Target, a DUF3906 family protein from Bacillota: MGRESTMKPDYRILAYITREKERVLTSNCLTLFADSEESCKEMTVDIAKAMKADVVQLTNGDYMILRV

Starting antibody Fv, with heavy (HC) and light (LC) chains each numbered sequentially: VH: EVQLVQSGAEVKKPGSSVKVSCKASGGSFKNYPFSWVRQAPGQGLEWMGGIIPHLDATNYAQKFQGRVTITADESTSTAYMELSSLRSEDTAVYYCARRFSVRSPVDSWGQGTLVTVSS VL: NFMLTQPHSVSESPGKTVTISCTRSSGSIGSDYVYWYQQRPGSAPTTVIYRDSNRPSGVPDRFSGSIDSSSNSASLTISGLKTEDEADYYCQSDGDGIVSWVFGGGTKLTVL

Predicted starting complex, target first:
């Protein structure tokens, strides 16, 4: 169920999917390692579908799954 | 501001195919999600399908499954929609639309491409 | 798989208020964000409401969006109607899956 939008939207990072474990210095969300680009995309799609969540790809190729 | 510029109007015969392009200009193409929407004369907006290039995800409305192919080319910042086995009912204006993220609002619409199918 | 149903047309006088409904056939209207588009003849659609109730920059605050769970519908409300508001209006939600859109049938607004 999506977040009700008001005057000040609240953003939550639900998951972070990365090809490089060392990028994760601390974690306040589900953090996953994928050992291939294909696996990274597949995991991201699965989670985004299950949670009806938004997805952003960072320039480093990592994925963030967001509740907006 | 990103602008989407579509290819020009086309006149096609029944049974042929059409490929409409949608080029993003005014910035980098970042494999953003694209959708294709058509509008027959006097009719409403109809979603045909879309693509999320960075996820290798493509989906089509059931009505067009098997006749539509949607692709994207990052090197040219261009999304494409190809519709095959054209019929007179496919006469419409075809729009592309882009989002920044998978579920964000549309940030740009193309100007539309008129495709006329007549014998 | 759901449908969004809009009235075919609505009309109202300048300065008055109109509400355009968008009723969801199955599942909760609150399950997926609702977007509203304005389309003038010969032009591409433009967004006037996103994520149920937010206005993009440049859209006047007389445009508002709301959700009503009891009727399973979304509404676009335009107050202080101007002749320039005469257009077609569409609601849209994301459907099931990661890439899927559902449009309402559209509503022609006439300002008399």
């Amino acid at each position: 169920m999506g977040r009700e939008s008001t005057m000040k939207p609240d953003y939550r990072i639900l998951a972070y999917i990365t090809r490089e474990k060392e990028r994760v210095l601390t974690s306040n969300c589900l953090t996953l390692f994928a050992d291939s680009e294909e696996s990274c995309k597949e995991m991201t799609v699965d989670i985004a579908k299950a949670m009806k969540a938004d997805v952003v790809q960072l320039t480093n190729g990592d994925y963030m799954i967001l509740r907006v | 501001e990103v602008q989407l510029v579509q290819s020009g109007a086309e006149v096609k015969k029944p049974g042929s195919s059409v490929k409409v392009s949608c080029k993003a200009s005014g910035g980098s193409f970042k494999n953003y999600p694209f959708s294709w929407v058509r509008q027959a004369p006097g009719q409403g907006l109809e979603w045909m399908g879309g693509i999320i290039p960075h996820l290798d995800a493509t989906n089509y409305a059931q009505k067009f499954q098997g006749r539509v192919t949607i692709t994207a080319d990052e090197s040219t910042s261009t999304a494409y929609m190809e519709l095959s086995s054209l019929r007179s009912e496919d006469t419409a204006v075809y729009y592309c639309a882009r989002r920044f993220s998978v579920r964000s609002p549309v940030d740009s619409w193309g100007q539309g491409t008129l495709v006329t199918v007549s014998s | 798989n759901f449908m969004l149903t809009q009235p075919h047309s609505v009309s109202e006088s300048p300065g008055k208020t109109v509400t355009i409904s968008c009723t969801r056939s199955s599942g909760s209207i609150g399950s997926d964000y609702v977007y509203w588009y304005q389309q003038r003849p010969g032009s591409a659609p433009t967004t006037v409401i996103y994520r149920d109730s937010n206005r993009p920059s440049g859209v006047p605050d007389r445009f508002s969006g709301s959700i009503d769970s009891s009727s399973n519908s979304a509404s676009l409300t335009i107050s202080g109607l101007k002749t320039e508001d005469e257009a077609d209006y569409y609601c849209q939600s994301d459907g099931d899956g990661i890439v899927s859109w559902v449009f309402g049938g559209g509503t022609k607004l006439t300002v008399l």

All structures and binding outcomes here were computed predictions, not laboratory measurements.

## Candidate 1: LC Ser31→Ala

LC Ser31, in CDR-L1, only grazed target Lys52. Replacing it with alanine was expected to make no real difference, so the starting design stayed. Alanine grazed the same lysine, suggesting that the hydroxyl had contributed little.

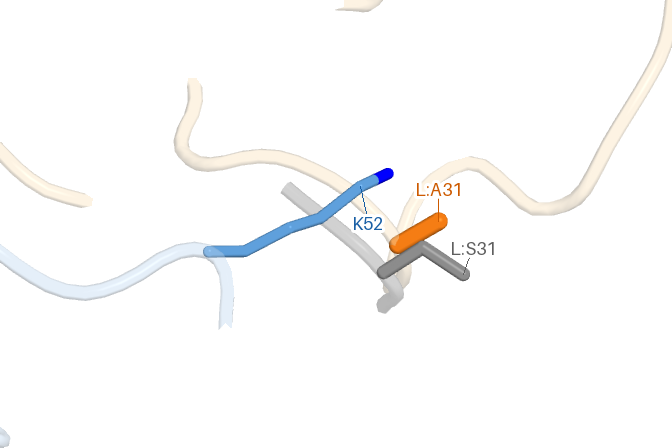
LC Ser31→Ala beside target Lys52, with the old side chain gray, the new one orange and the target's residues blue. Dashes in these pictures mark polar contacts in a single prediction; the description keeps to bonds found in a majority of the models.

## Candidate 2: LC Ile98→Leu

In CDR-L3, LC Ile98 rested against Val45 and Lys49 on the target's helix. Leucine left predicted binding about the same and was not kept. It also reached target Ala48, but the pose shifted and HC Arg103 lost its packing against target Ala53, so gain and loss may have cancelled.

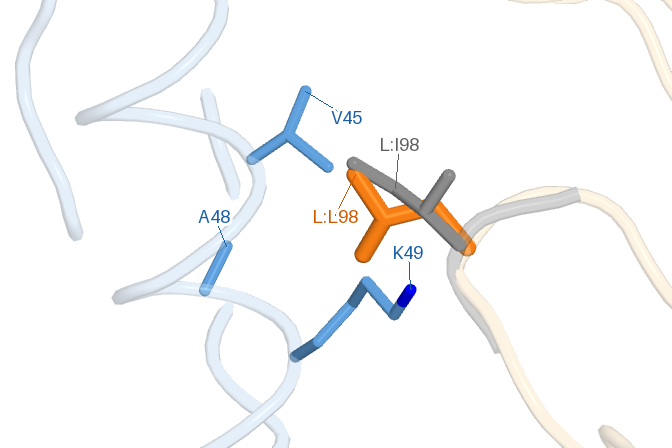
LC Ile98→Leu with target Val45, Ala48 and Lys49.

## Candidate 3: HC Leu55→Asn and HC Asp56→Tyr

In CDR-H2, HC Leu55 lay against target Thr44, Val45 and Tyr63, while HC Asp56 packed and formed a salt bridge with target Lys41. Changing both was expected to hurt, and the pair was dropped. No reliable pose emerged. Either a polar amide on a largely nonpolar patch or the loss of the negative charge could have been responsible.

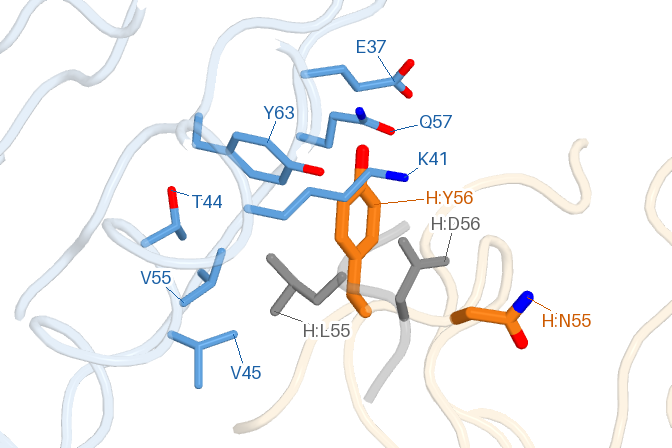
HC Leu55→Asn and HC Asp56→Tyr, laid onto the earlier pose, with target Lys41, Thr44, Val45 and Tyr63.

## Candidate 4: HC His54→Met and HC Val102→Leu

HC His54 touched target Gln57 and Tyr63, and its backbone hydrogen-bonded to the tyrosine. In CDR-H3, HC Val102 packed against target Val55 and made backbone hydrogen bonds to it and to target Asp54. Together the substitutions were expected to help, and this became the best design so far.

Both new side chains met target Val55. Of those hydrogen bonds, only the one to target Asp54 remained, and HC Arg103 lost contact with target Ala53. Better nonpolar coverage of the target's strand may have outweighed these losses, though this candidate could not separate the two substitutions.

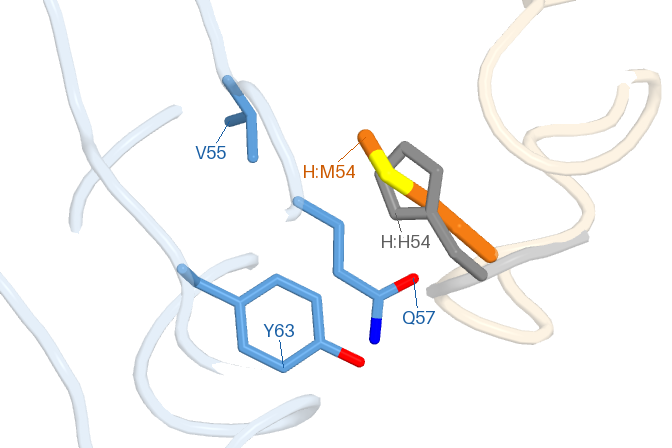
HC His54→Met with target Val55, Gln57 and Tyr63.

## Candidate 5: HC Leu55→Trp and LC Arg51→Trp

HC Leu55 now sat among target Lys41, Thr44, Val45 and Tyr63, while LC Arg51, in CDR-L2, scarcely reached target Val68. The two tryptophans were expected to hurt badly and were discarded. The binder could not be placed with confidence. An indole may have been too bulky for the leucine's site, but the LC substitution could also have contributed.

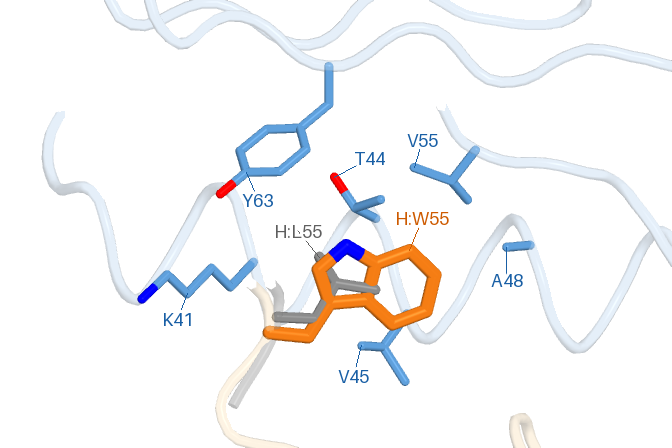
HC Leu55→Trp, laid onto the earlier pose, with target Lys41, Thr44, Val45 and Tyr63.

## Candidate 6: HC Ser101→Asn, LC Gly30→Tyr and LC Gly97→Asp

HC Ser101 hydrogen-bonded to target Asp54, while LC Gly30 and LC Gly97 merely brushed target Lys52 and Lys49, respectively. The combination was expected to help, and all three were carried forward.

HC Asn101 packed against target Asp54 and hydrogen-bonded to the backbone of target Val55. LC Tyr30 engaged target Arg3 through packing and a hydrogen bond from its own backbone, and LC Asp97 formed a salt bridge with target Lys49. Any of these could have explained the gain.

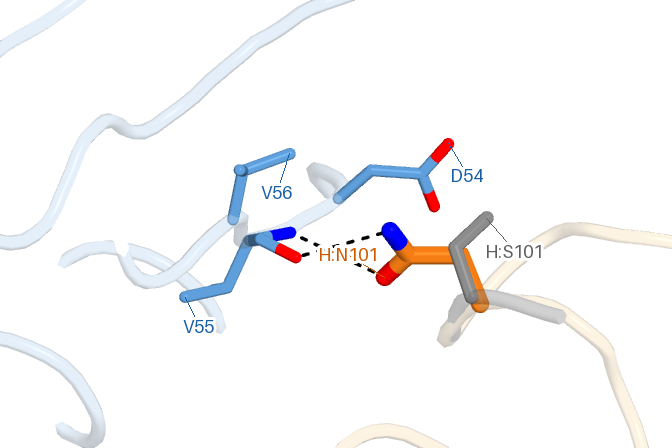
HC Ser101→Asn with target Asp54, Val55 and Val56.

## Candidate 7: LC Ile98→Val

In the best design so far, LC Ile98 leaned only on target Val45. Shortening it to valine was expected neither to help nor to hurt, and isoleucine stayed. Valine touched target Val45, Ala48 and Lys49. As with leucine, wider contact brought no benefit, suggesting that the exact aliphatic shape mattered little.

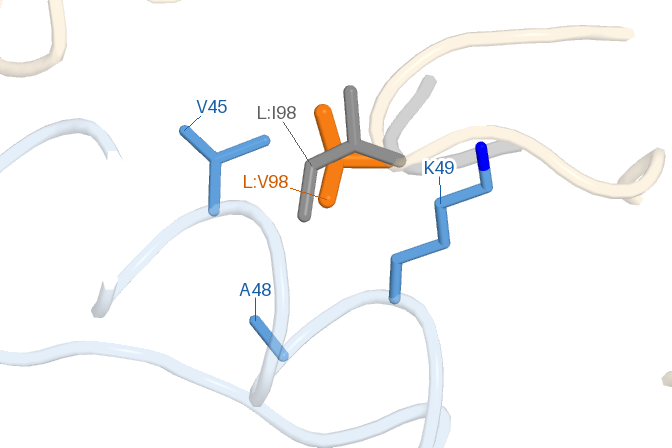
LC Ile98→Val with target Val45, Ala48 and Lys49.

## Candidate 8: HC Ser104→Gln

HC Ser104, in CDR-H3, made only marginal contact with target Asp54. Glutamine was expected to help and was adopted. It both packed against that aspartate and hydrogen-bonded to it, probably because the longer side chain brought a donor within reach of the carboxylate.

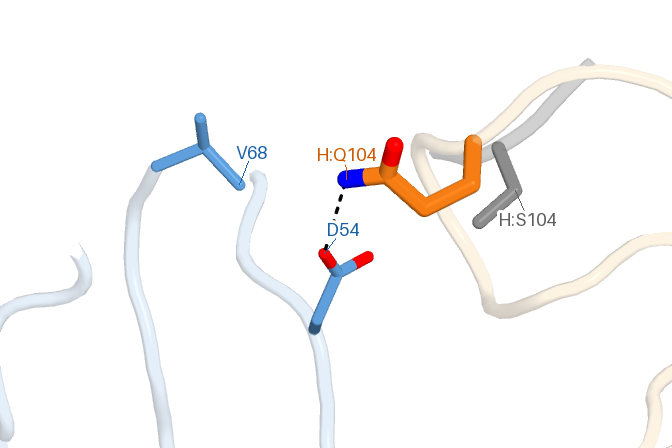
HC Ser104→Gln with target Asp54 and Val68.

## Candidate 9: HC Arg103→Gly

HC Arg103 lay along target loop residues Lys52 and Ala53, with its backbone hydrogen-bonded to target Asp54. Removing the side chain was expected to hurt severely, so arginine remained.

Glycine kept the backbone bond but lost the packing. The pose shifted, creating some contacts and breaking others, including the bond from HC Leu102 to target Asp54. The arginine likely helped seat CDR-H3, and glycine's flexibility may have added to the cost.

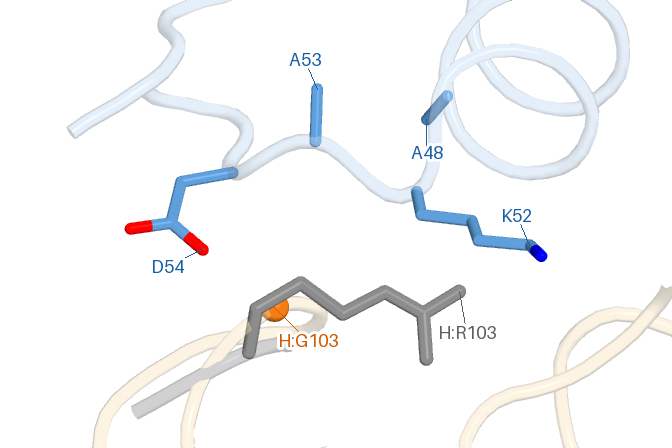
HC Arg103→Gly with target Ala48, Lys52, Ala53 and Asp54.

## Candidate 10: HC Leu55→Tyr

Tyrosine replaced the HC leucine nestled against target Lys41, Thr44, Val45 and Tyr63. This was expected to hurt greatly and was not kept.

The ring retained those partners and added target Val55. However, HC Met54 moved from target Val55 to Gln57, LC Asp32 lost its salt bridge with target Lys52, and HC Arg103 came near the like charge of target Lys49. Accommodating the larger ring seemed to disturb the wider interface.

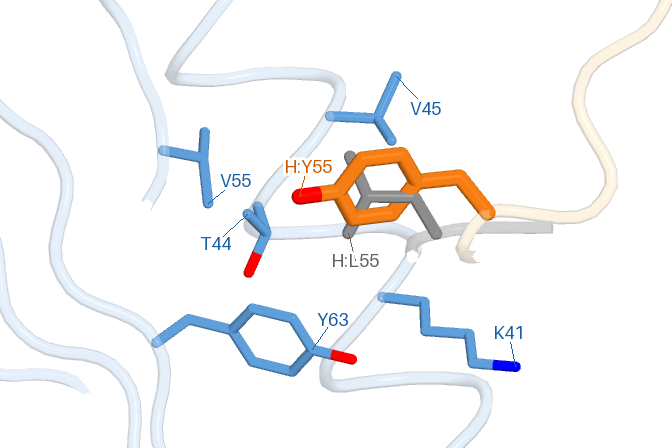
HC Leu55→Tyr with target Lys41, Thr44, Val45, Val55 and Tyr63.

## Candidate 11: HC Arg103→Leu

Leucine took the place of HC Arg103, which packed against target Lys52 and Ala53 and made a backbone bond to target Asp54. Expected to hurt badly, it was set aside. There was no dependable pose to explain why. Taken with glycine, the result suggested a need for arginine's length or charged tip, which nonpolar bulk did not supply.

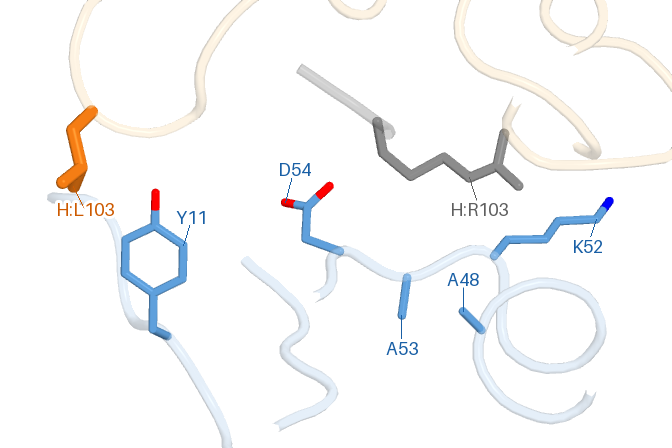
HC Arg103→Leu, laid onto the earlier pose, with target Lys52, Ala53 and Asp54.

## Candidate 12: HC Leu55→Asp

This substitution put a negative charge where HC Leu55 met target Lys41, Thr44, Val45 and Tyr63. It was expected to hurt a great deal, and leucine stayed. The binder's placement was uncertain, but burying a short carboxylate against a largely nonpolar surface was probably costly, even with a lysine nearby.

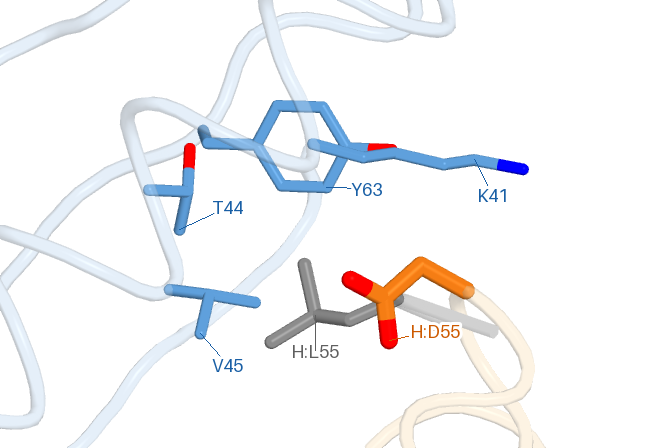
HC Leu55→Asp, laid onto the earlier pose, with target Lys41, Thr44, Val45 and Tyr63.

## Candidate 13: HC Ala57→Tyr

HC Ala57, in CDR-H2, hardly reached target Val45. A tyrosine there was expected to help, and it joined the best design so far.

The ring packed against that valine. HC Met54 also gained contact with target Gln57 and Tyr63, and LC Arg51 hydrogen-bonded to the backbone of target Val68. The larger side chain likely covered helix surface that alanine had left open.

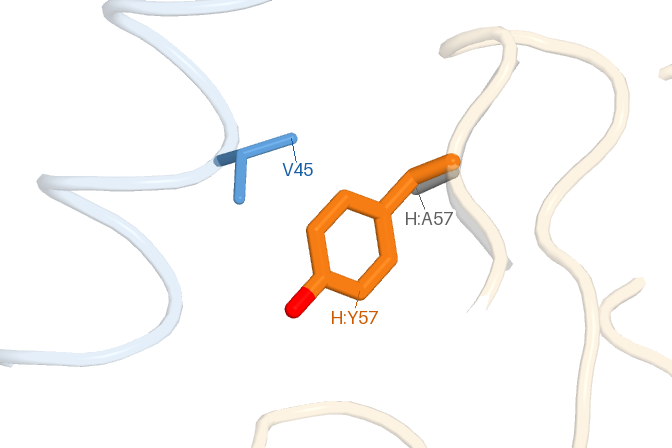
HC Ala57→Tyr with target Val45.

## Candidate 14: HC Leu102→Lys

HC Leu102 rested on target Val55, with its backbone bonded to target Asp54. Lysine was expected to hurt and was not adopted.

It formed a salt bridge with target Asp54 and a hydrogen bond to the backbone of target Lys52, but left the valine. The pose moved, HC Asn101 lost its bond to target Val55, and HC Arg103 came away from target Lys52 and Ala53. The new charge pair apparently did not repay these losses.

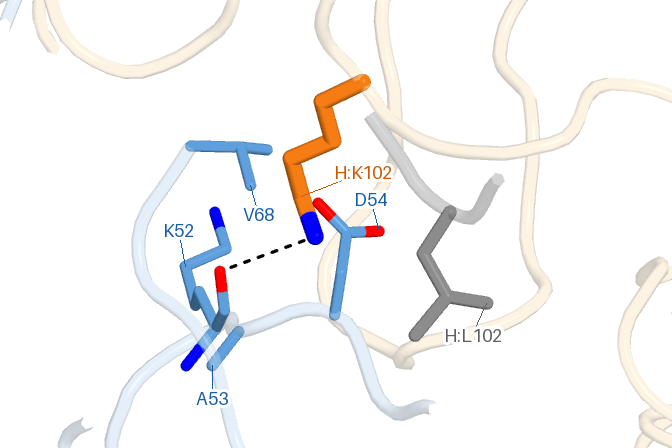
HC Leu102→Lys, with the old binder laid onto the new pose, near target Lys52, Ala53, Asp54 and Val68.

## Candidate 15: HC Met54→His

HC Met54 spanned target Val55, Gln57 and Tyr63. Restoring the original histidine was expected to hurt, so methionine was retained.

Histidine regained the backbone bond to target Tyr63 but lacked the contact with target Val55. HC Gln104 also lost its packing on target Asp54, and LC Arg51 its bond to target Val68. This reversal isolated a predicted benefit of methionine in this design, plausibly from its flexible, nonpolar reach.

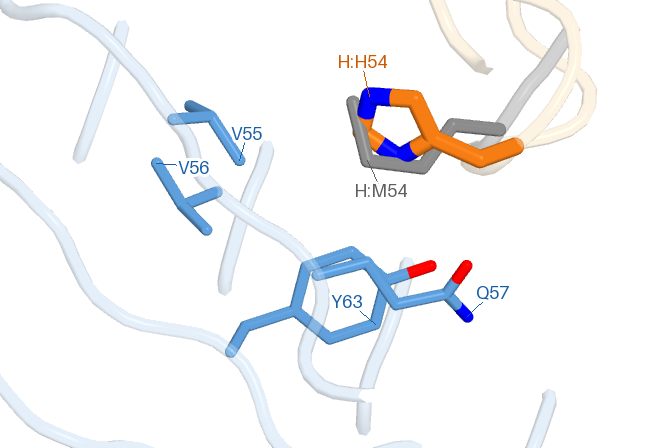
HC Met54→His with target Val55, Val56, Gln57 and Tyr63.

## Candidate 16: LC Ser31→Thr

By now, the backbone of LC Ser31 hydrogen-bonded to target Lys52. No appreciable change was expected from threonine, and serine stayed. Threonine only skimmed the lysine, while LC Ile98 gained contact with target Ala48. As with alanine, the choice of small side chain appeared unimportant.

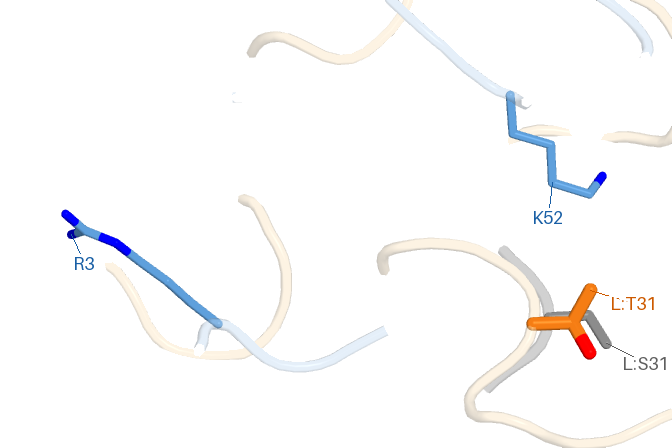
LC Ser31→Thr with target Arg3 and Lys52.

## The best design overall

Candidate 13 was the best, with predicted binding far better than at the start. It carried HC His54→Met, Ala57→Tyr, Ser101→Asn, Val102→Leu and Ser104→Gln, plus LC Gly30→Tyr and Gly97→Asp.

Its sequence: VH: EVQLVQSGAEVKKPGSSVKVSCKASGGSFKNYPFSWVRQAPGQGLEWMGGIIPMLDYTNYAQKFQGRVTITADESTSTAYMELSSLRSEDTAVYYCARRFNLRQPVDSWGQGTLVTVSS VL: NFMLTQPHSVSESPGKTVTISCTRSSGSIYSDYVYWYQQRPGSAPTTVIYRDSNRPSGVPDRFSGSIDSSSNSASLTISGLKTEDEADYYCQSDGDDIVSWVFGGGTKLTVL

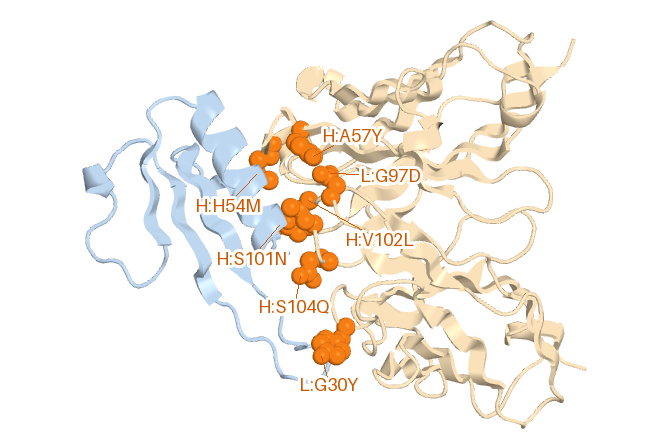
The whole final complex, with the target pale blue, the binder pale orange and side chains that differ from the start as orange spheres.

## What the predictions favored

The predictions favored hydrophobic coverage of target Val45, Val55 and Tyr63, using methionine at HC 54, leucine at HC 55 and HC 102, and tyrosine at HC 57. Around target Lys52 to Asp54, they favored arginine at HC 103 and a hydrogen-bonding glutamine at HC 104.

Acidic side chains matched the target's basic ones: HC Asp56, LC Asp32, LC Asp52 and LC Asp97 paired with target Lys41, Lys52, Arg3 and Lys49, respectively. None was tested alone, and HC Asn101, LC Tyr30 and LC Asp97 were supported only as a group. LC 31 tolerated small residues, and LC 98 aliphatic ones.

The changes to avoid were aromatic or short polar residues at HC 55, glycine or leucine at HC 103, and lysine at HC 102. Added contacts brought no predicted gain when they came at the expense of this arrangement.